Fitting a helical minibinder to a Hymenobacter DUF695 protein

The site on this DUF695 domain-containing protein from Hymenobacter posed a mixed chemical problem. Its strands exposed aromatic rings, while the surrounding loops offered acidic side chains, hydrophobic patches and bare backbone. A binder had to cover the nonpolar surface without stranding polar groups away from water.

The target sequence: MKYICKLFLLLLLPLSSCFWGSEFEEKHITGKYYTSGYEHWQQPMSAVYLYFKETDDEVSEALIPEMLEAVGANERNIVLKGFGENHYYIARIVSDADRNTARKNILGPLDKSTFYQKLRQMNGDTALCFTHHYQML

The starting binder, 78 residues in two helices: SEALLRERRKILRKMHYSYELYISIRNYHMKKLNSPSAGEEERVELRRKIANNDIVYEEADAKLRAKLRAVEAAIAAQ

Folding the sequences together gives this model.
């Protein structure tokens, strides 16, 4: 291998240390539902919002107009918590639907007791829980 | 190729969301910093949050722009 090629490889080593910094990422939940925010080394993601992608190249507003503290999902529902005491949401999962329909199938903001009451009525189970947790900014 | 064009659109979408998020958060912090009711301890913390948010965005955006340049170069080489 040529001397110049080895020099380029050595110069690239310091640049690889930038992978420890923040990165903007999308995370798939289910169907067309995604979260996006900043991923950090050994810390929770920050500034996380929920999105519904009708197509891969569409830009749209977040489904819920606030940052998320926690998310969980099962086969039927996505549970969401914003930052604050009365910021619980239940999204019934829709497929083959547009973003407006997905938005209309989100119940909230709810307080904690109302949230679990509604979830029980919808799922018949209070065991659904938040599995992903995020930080503010 | 179709795969490369799809990847390019994905990167551009991420750049758009990252920028809008950054500006929204920055405006929120600046509004609070410019409030006459903000105390000195709050002002110090807000300045720290603004600086951290700038760093997070700049790092994330630089990575997206590097990925975009690589994809655009690959498309041009076809």

Every structure and outcome described here was computed, and none was measured. Each candidate was made from the best design up to that point, called the parent, and all mutations were in the binder.

Under R to S at position 9, the predicted affinity hardly moved, and the parent was kept. R9, on the first helix, had formed a salt bridge with target D57, which serine only grazed. That ion pair apparently contributed little, as is common where water competes for the charges.

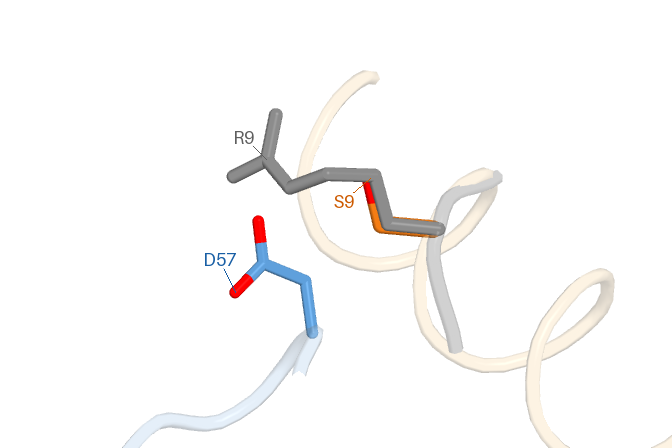
R to S at position 9, with the old side chain in gray, the new one in orange and target D57 in blue. Each close-up shows one of several predicted models, with close polar atoms joined by dashes; the text goes by what most predictions agree on, which may be fewer bonds.

One would expect the candidate with K to Y at position 14, Y to F at position 22 and V to F at position 56 to bind far more weakly than the parent. Y14 still lay against target F24 and E26 but lost the salt bridge to E25, while position 22 remained marginal. On the second helix, F56 kept valine's contacts with target S22, Y38 and H40 and added L137. The ring may have crowded this spot, although its effect was not isolated.

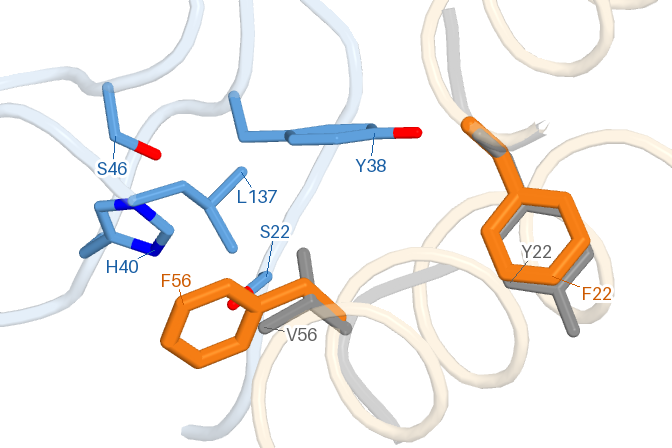
V to F at position 56 and Y to F at position 22, with target S22, Y38, H40, S46 and L137.

Bearing V to H at position 56 alone, the binder was predicted to bind much less strongly. Histidine still touched target S22 and H40 but lost Y38, and a new hydrogen bond from binder Y17 to the backbone of target E58 did not compensate. A compact nonpolar side chain seemed to suit this spot better than a polar ring.

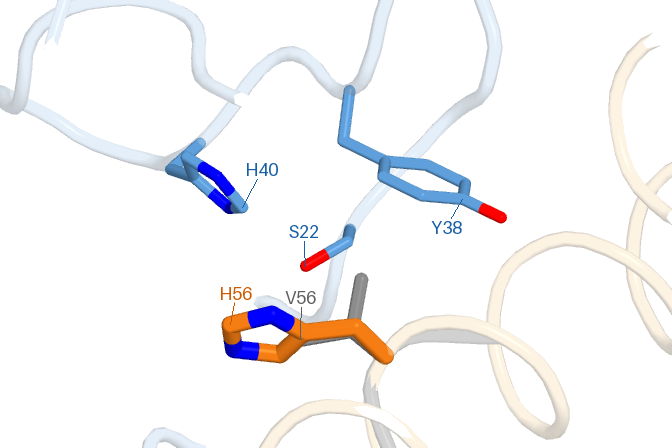
V to H at position 56, with target S22, Y38 and H40.

Under N to D at position 52, the predicted affinity rose, and this candidate became the parent. The asparagine, on the second helix, had made no lasting contact, whereas aspartate rested against target S17 and F19. Binder E59 also gained a hydrogen bond to the backbone of target G21. No salt bridge appeared, so the benefit may have come from better seating of this target loop.

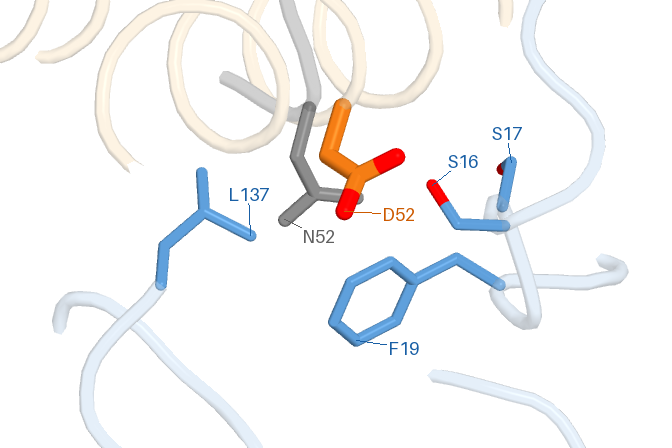
N to D at position 52, with target S16, S17, F19 and L137.

With R to L at both positions 6 and 13, one would expect weaker binding than the parent's. L6 acquired a contact with target D57. R13, however, had formed a salt bridge with target E26, donated a hydrogen bond to the D56 backbone and lain along D57, E58 and V59, of which leucine retained only V59. The acidic patch probably preferred a long cation, though the two mutations were not separated.

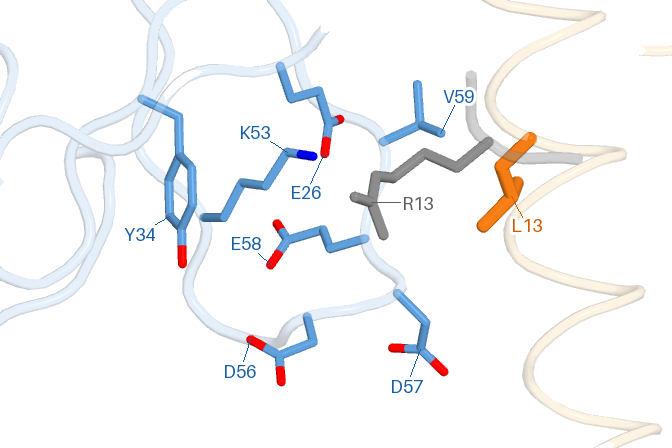
R to L at position 13, with target E26, K53 and D56 through V59.

Bearing Y to Q at position 17 and I to V at position 25, the binder was predicted to bind more strongly, and both mutations were carried forward. Q17 gave up target Y51 but kept F24, V59 and the hydrogen bond to the S60 backbone. V25 met target A47 as well as M67. Binder L21 gained target F24 and G37, and binder H29 bonded to the backbone of target L137, although the R9 salt bridge was lost. Together, the smaller side chains may have let the first helix settle closer.

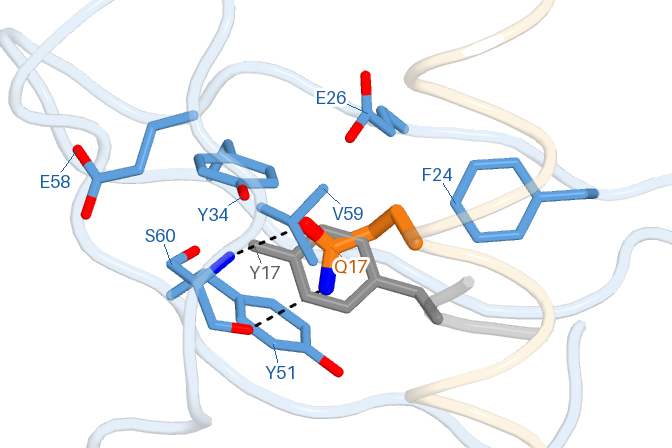
Y to Q at position 17, with target F24, Y51, V59 and S60.

Under A to R at position 60, the computed affinity fell sharply. A60, on the second helix, had sat against target E23 and Y38. The mutant could not be placed reliably on the target, so its contacts were unknown. Most likely arginine lacked room there, despite the neighbouring acid.

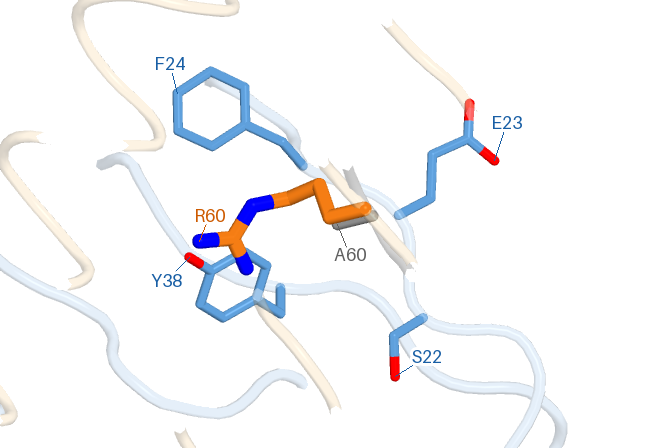
A to R at position 60, laid onto the parent's pose, with target S22, E23, F24 and Y38.

One would expect the candidate with V to E at position 25 and L to A at position 64 to bind far more weakly. V25 had covered target A47 and M67, while L64 had only brushed target F24. Again no trustworthy binding arrangement emerged. Forcing a carboxylate onto a nonpolar patch was the likelier cause, but the loss of leucine could also have mattered.

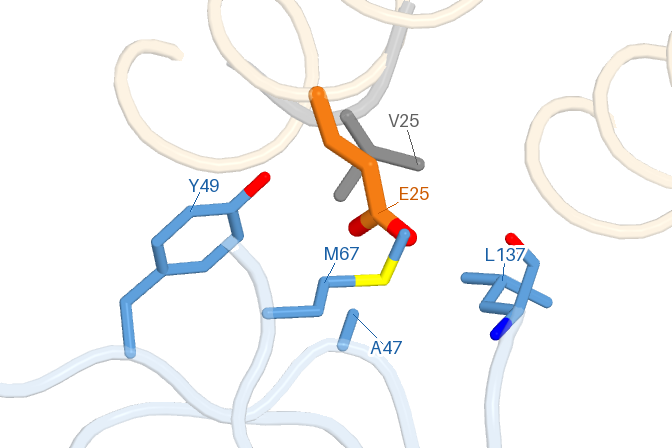
V to E at position 25, laid onto the parent's pose, with target A47, Y49, M67 and L137.

Bearing Y to F at position 22, R to A at position 48 and V to R at position 56, the binder was predicted to bind less strongly. Position 22 stayed marginal and position 48 had no regular partner. R56 formed hydrogen bonds to target H40 and S46, but both it and binder D52 lost target F19, and binder S18 and E59 each lost a backbone-mediated hydrogen bond. A larger residue at position 56 plausibly disturbed its neighbours.

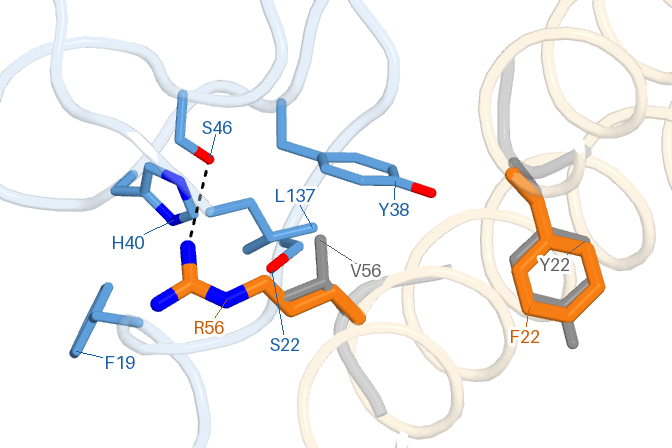
V to R at position 56 and Y to F at position 22, with target F19, Y38, H40 and S46.

Under Y to F at position 22, S to D at position 24 and I to L at position 75, the predicted affinity moved upward, giving a new parent. Serine had scarcely reached target Y49, but D24 lay against it and formed a hydrogen bond, a natural pairing of carboxylate and phenol. The F22 backbone bonded to target Y38, the R9 salt bridge returned, and L75 stayed off the interface. No single mutation could be credited.

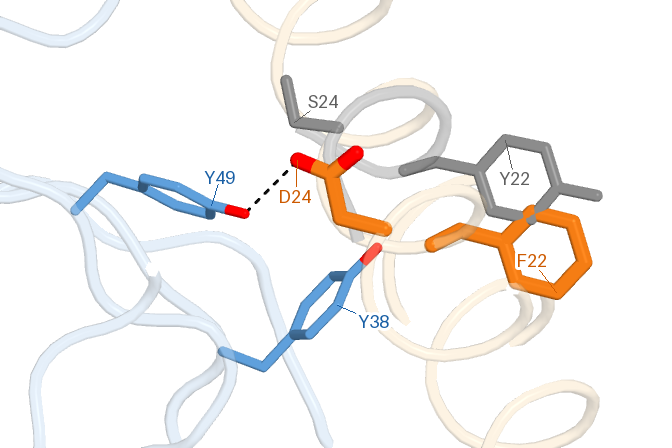
S to D at position 24 and Y to F at position 22, with target Y38 and Y49.

With Q to M at position 17, Y to L at position 57 and K to E at position 63, one would expect much weaker binding. M17 kept target F24 and Y51 and added V59, and position 57 remained peripheral. K63 had lain against target G21 and E23 and bonded to the S22 backbone. Glutamate lost that bond and set a negative charge beside target E23, making repulsion a reasonable suspect. The hydrogen bonds from binder F22 and D24 also vanished.

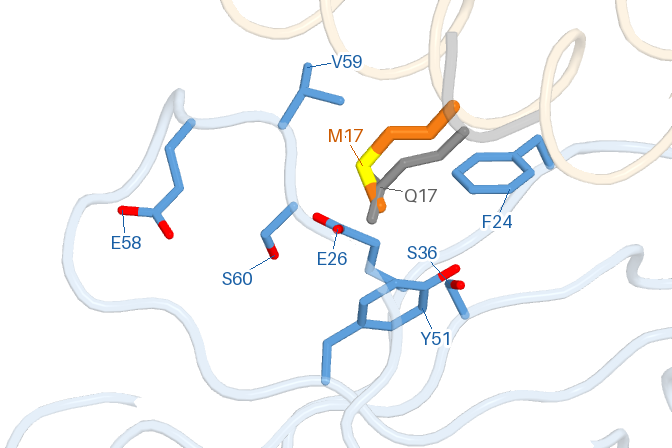
Q to M at position 17, with target F24, Y51 and V59.

Bearing E to L at position 59 and L to N at position 64, the binder was predicted to hold the target less strongly. E59 had touched target W20 and S22 and bonded to the G21 backbone, whereas leucine, whose side chain cannot form hydrogen bonds, met only F19. Position 64 still just skimmed target F24. The lost polar link offered one explanation, and asparagine's poor helix propensity another.

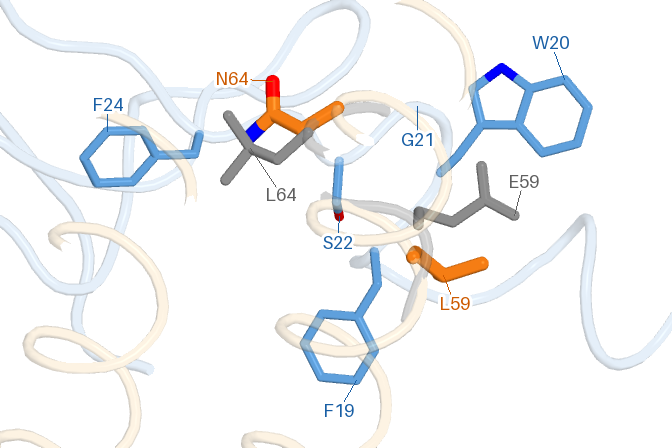
E to L at position 59 and L to N at position 64, with target F19 through S22 and F24.

Under K to V at position 10 and D to T at position 24, the modelled affinity stayed about level, and neither mutation was retained. V10 lost lysine's faint contact with target D56 and D57. T24 still leaned on target Y49 without the hydrogen bond, while binder Q17 regained its bond to the backbone of target S60. The bond to Y49 therefore appeared dispensable, or at least replaceable.

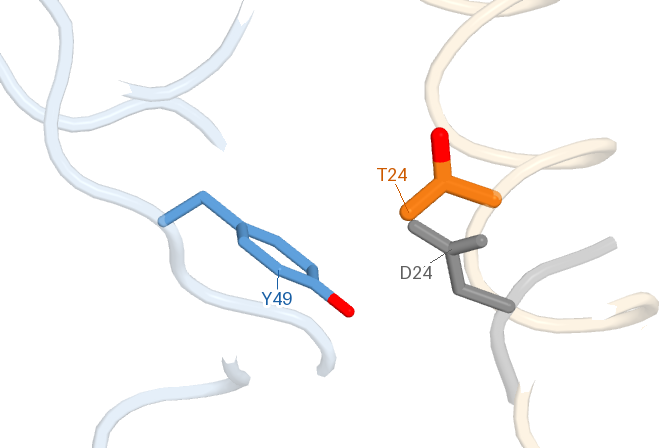
D to T at position 24, with target Y49.

One would expect the candidate with K to A at position 31 to bind about as tightly as the parent, which stayed in place. Neither side chain made sustained contact with the target, consistent with this first-helix position lying outside the interface.

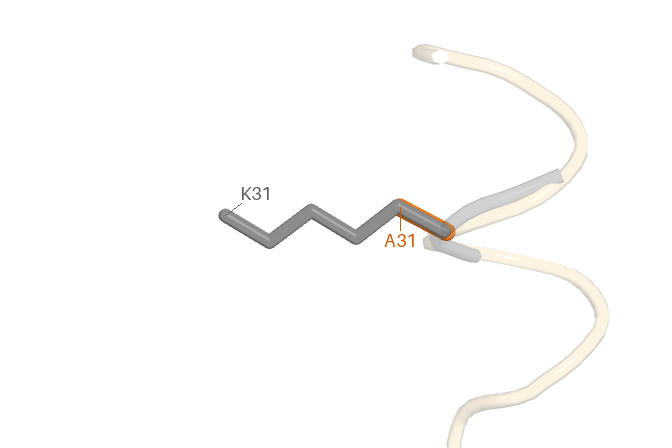
K to A at position 31, with no target residue near enough to draw.

Bearing H to D at position 29 and K to W at position 49, the binder was predicted to bind far less strongly. H29 had bonded to the backbone of target L137, the last residue of the chain, and aspartate lost that contact. W49 touched target M136 in addition to lysine's partner, L137. A carboxylate may have been unwelcome near the chain's end, or tryptophan too bulky, and binder S18 also lost its backbone bond to target Y38.

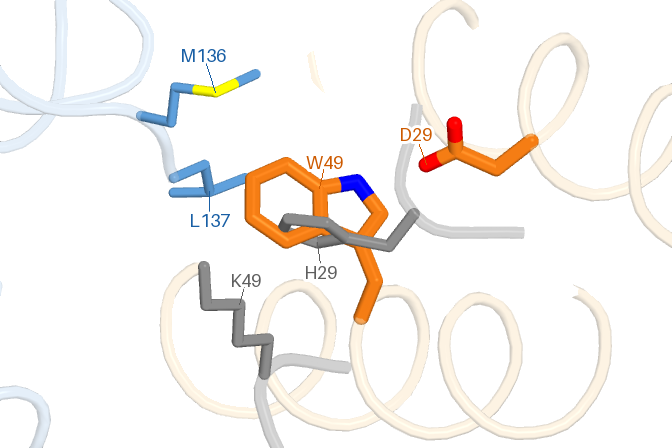
K to W at position 49 and H to D at position 29, with target M136 and L137.

Under D to V at position 24 and N to W at position 53, the predicted affinity moved downward. V24 stayed on target Y49 without a hydrogen bond, and W53 spread from target L137 onto Y38 and S46. Meanwhile binder F22 lost its bond to target Y38, and binder V25 left target M67. Since threonine had shed the Y49 bond without evident cost, displacement by tryptophan seemed the likelier explanation.

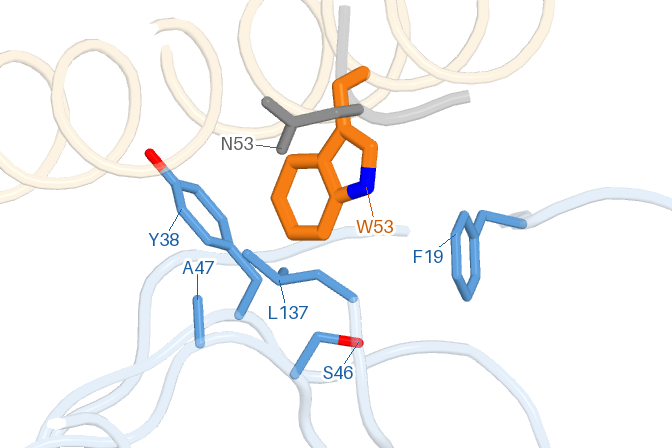
N to W at position 53, with target Y38, S46 and L137.

With Q to E at position 17 and Y to I at position 28, one would expect weaker binding than the parent's. E17 kept target F24 and gained a salt bridge with K53, but lost Y51 and approached the acidic E26. Position 28 shifted from target M136 to M67. Repulsion and altered packing may have outweighed the new ion pair.

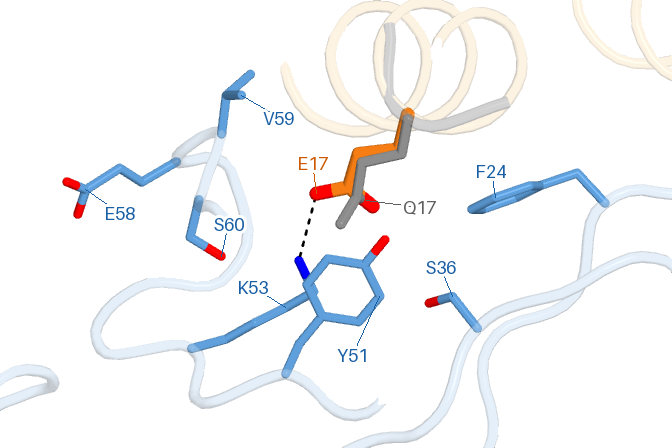
Q to E at position 17, with target F24, Y51 and K53.

Bearing D to F at position 52 and E to L at position 59, the binder was predicted to bind much less strongly. F52 kept target F19 and added L137, while L59 again traded target W20, G21 and S22 for F19. Binder F22 and D24 lost their hydrogen bonds too. This loop seemed to favor polar partners despite its aromatic residues, although neither mutation was tested alone.

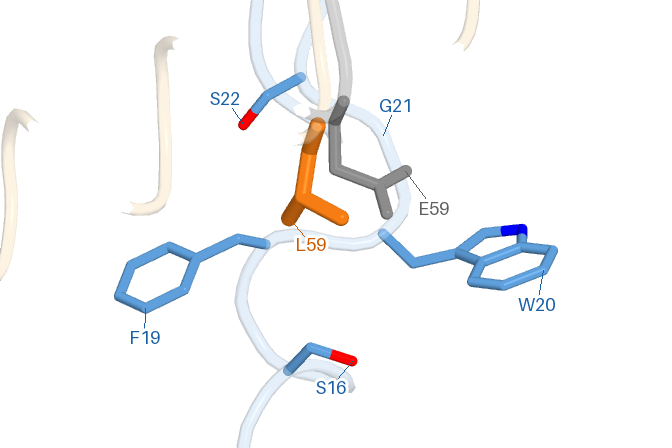
E to L at position 59, with target S16 and F19 through S22.

The best design overall was the tenth candidate, predicted to bind far better than the start and with a confidently modelled interface. It carried Y to Q at position 17, Y to F at position 22, S to D at position 24, I to V at position 25, N to D at position 52 and I to L at position 75.

Its sequence: SEALLRERRKILRKMHQSYELFIDVRNYHMKKLNSPSAGEEERVELRRKIADNDIVYEEADAKLRAKLRAVEAALAAQ

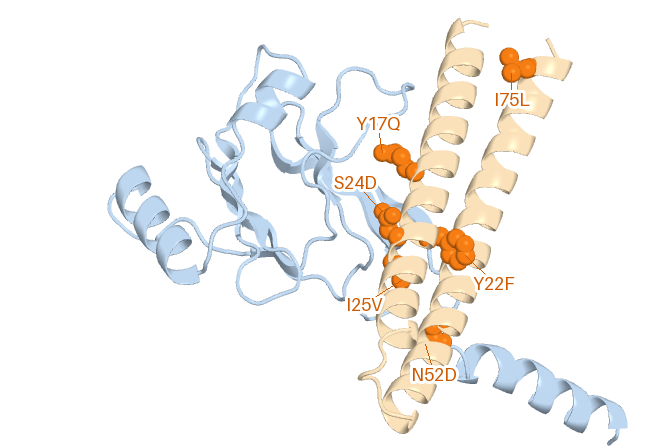
The final complex, with the target in pale blue, the binder in pale orange and side chains that differ from the start as orange spheres.

The predictions favored modest side chains over the target's aromatic centre. On the binder's first helix, Q17, S18 and L21 covered the surface formed by target F24, Y38, Y49 and Y51, with nonpolar V25 on target A47 and M67. Aspartate or threonine appeared acceptable at position 24, against target Y49. On the second helix, compact V56 and tiny A60 met target Y38, and single mutations gave the clearest warning against large polar replacements there.

Around that centre, the predictions favored matched polar groups on the binder: R13 by target E26, K63 by target E23, H29 at the backbone of target L137, and D52 and E59 along the target loop from F19 to S22. Of these, only D52 was supported by an isolated mutation. Positions 9 and 31 tolerated smaller residues. The changes to avoid, mostly inferred from combined mutations, were added bulk near target Y38, acids at binder positions 17, 25, 29 and 63, and hydrophobic replacements for the polar residues at positions 13, 52 and 59.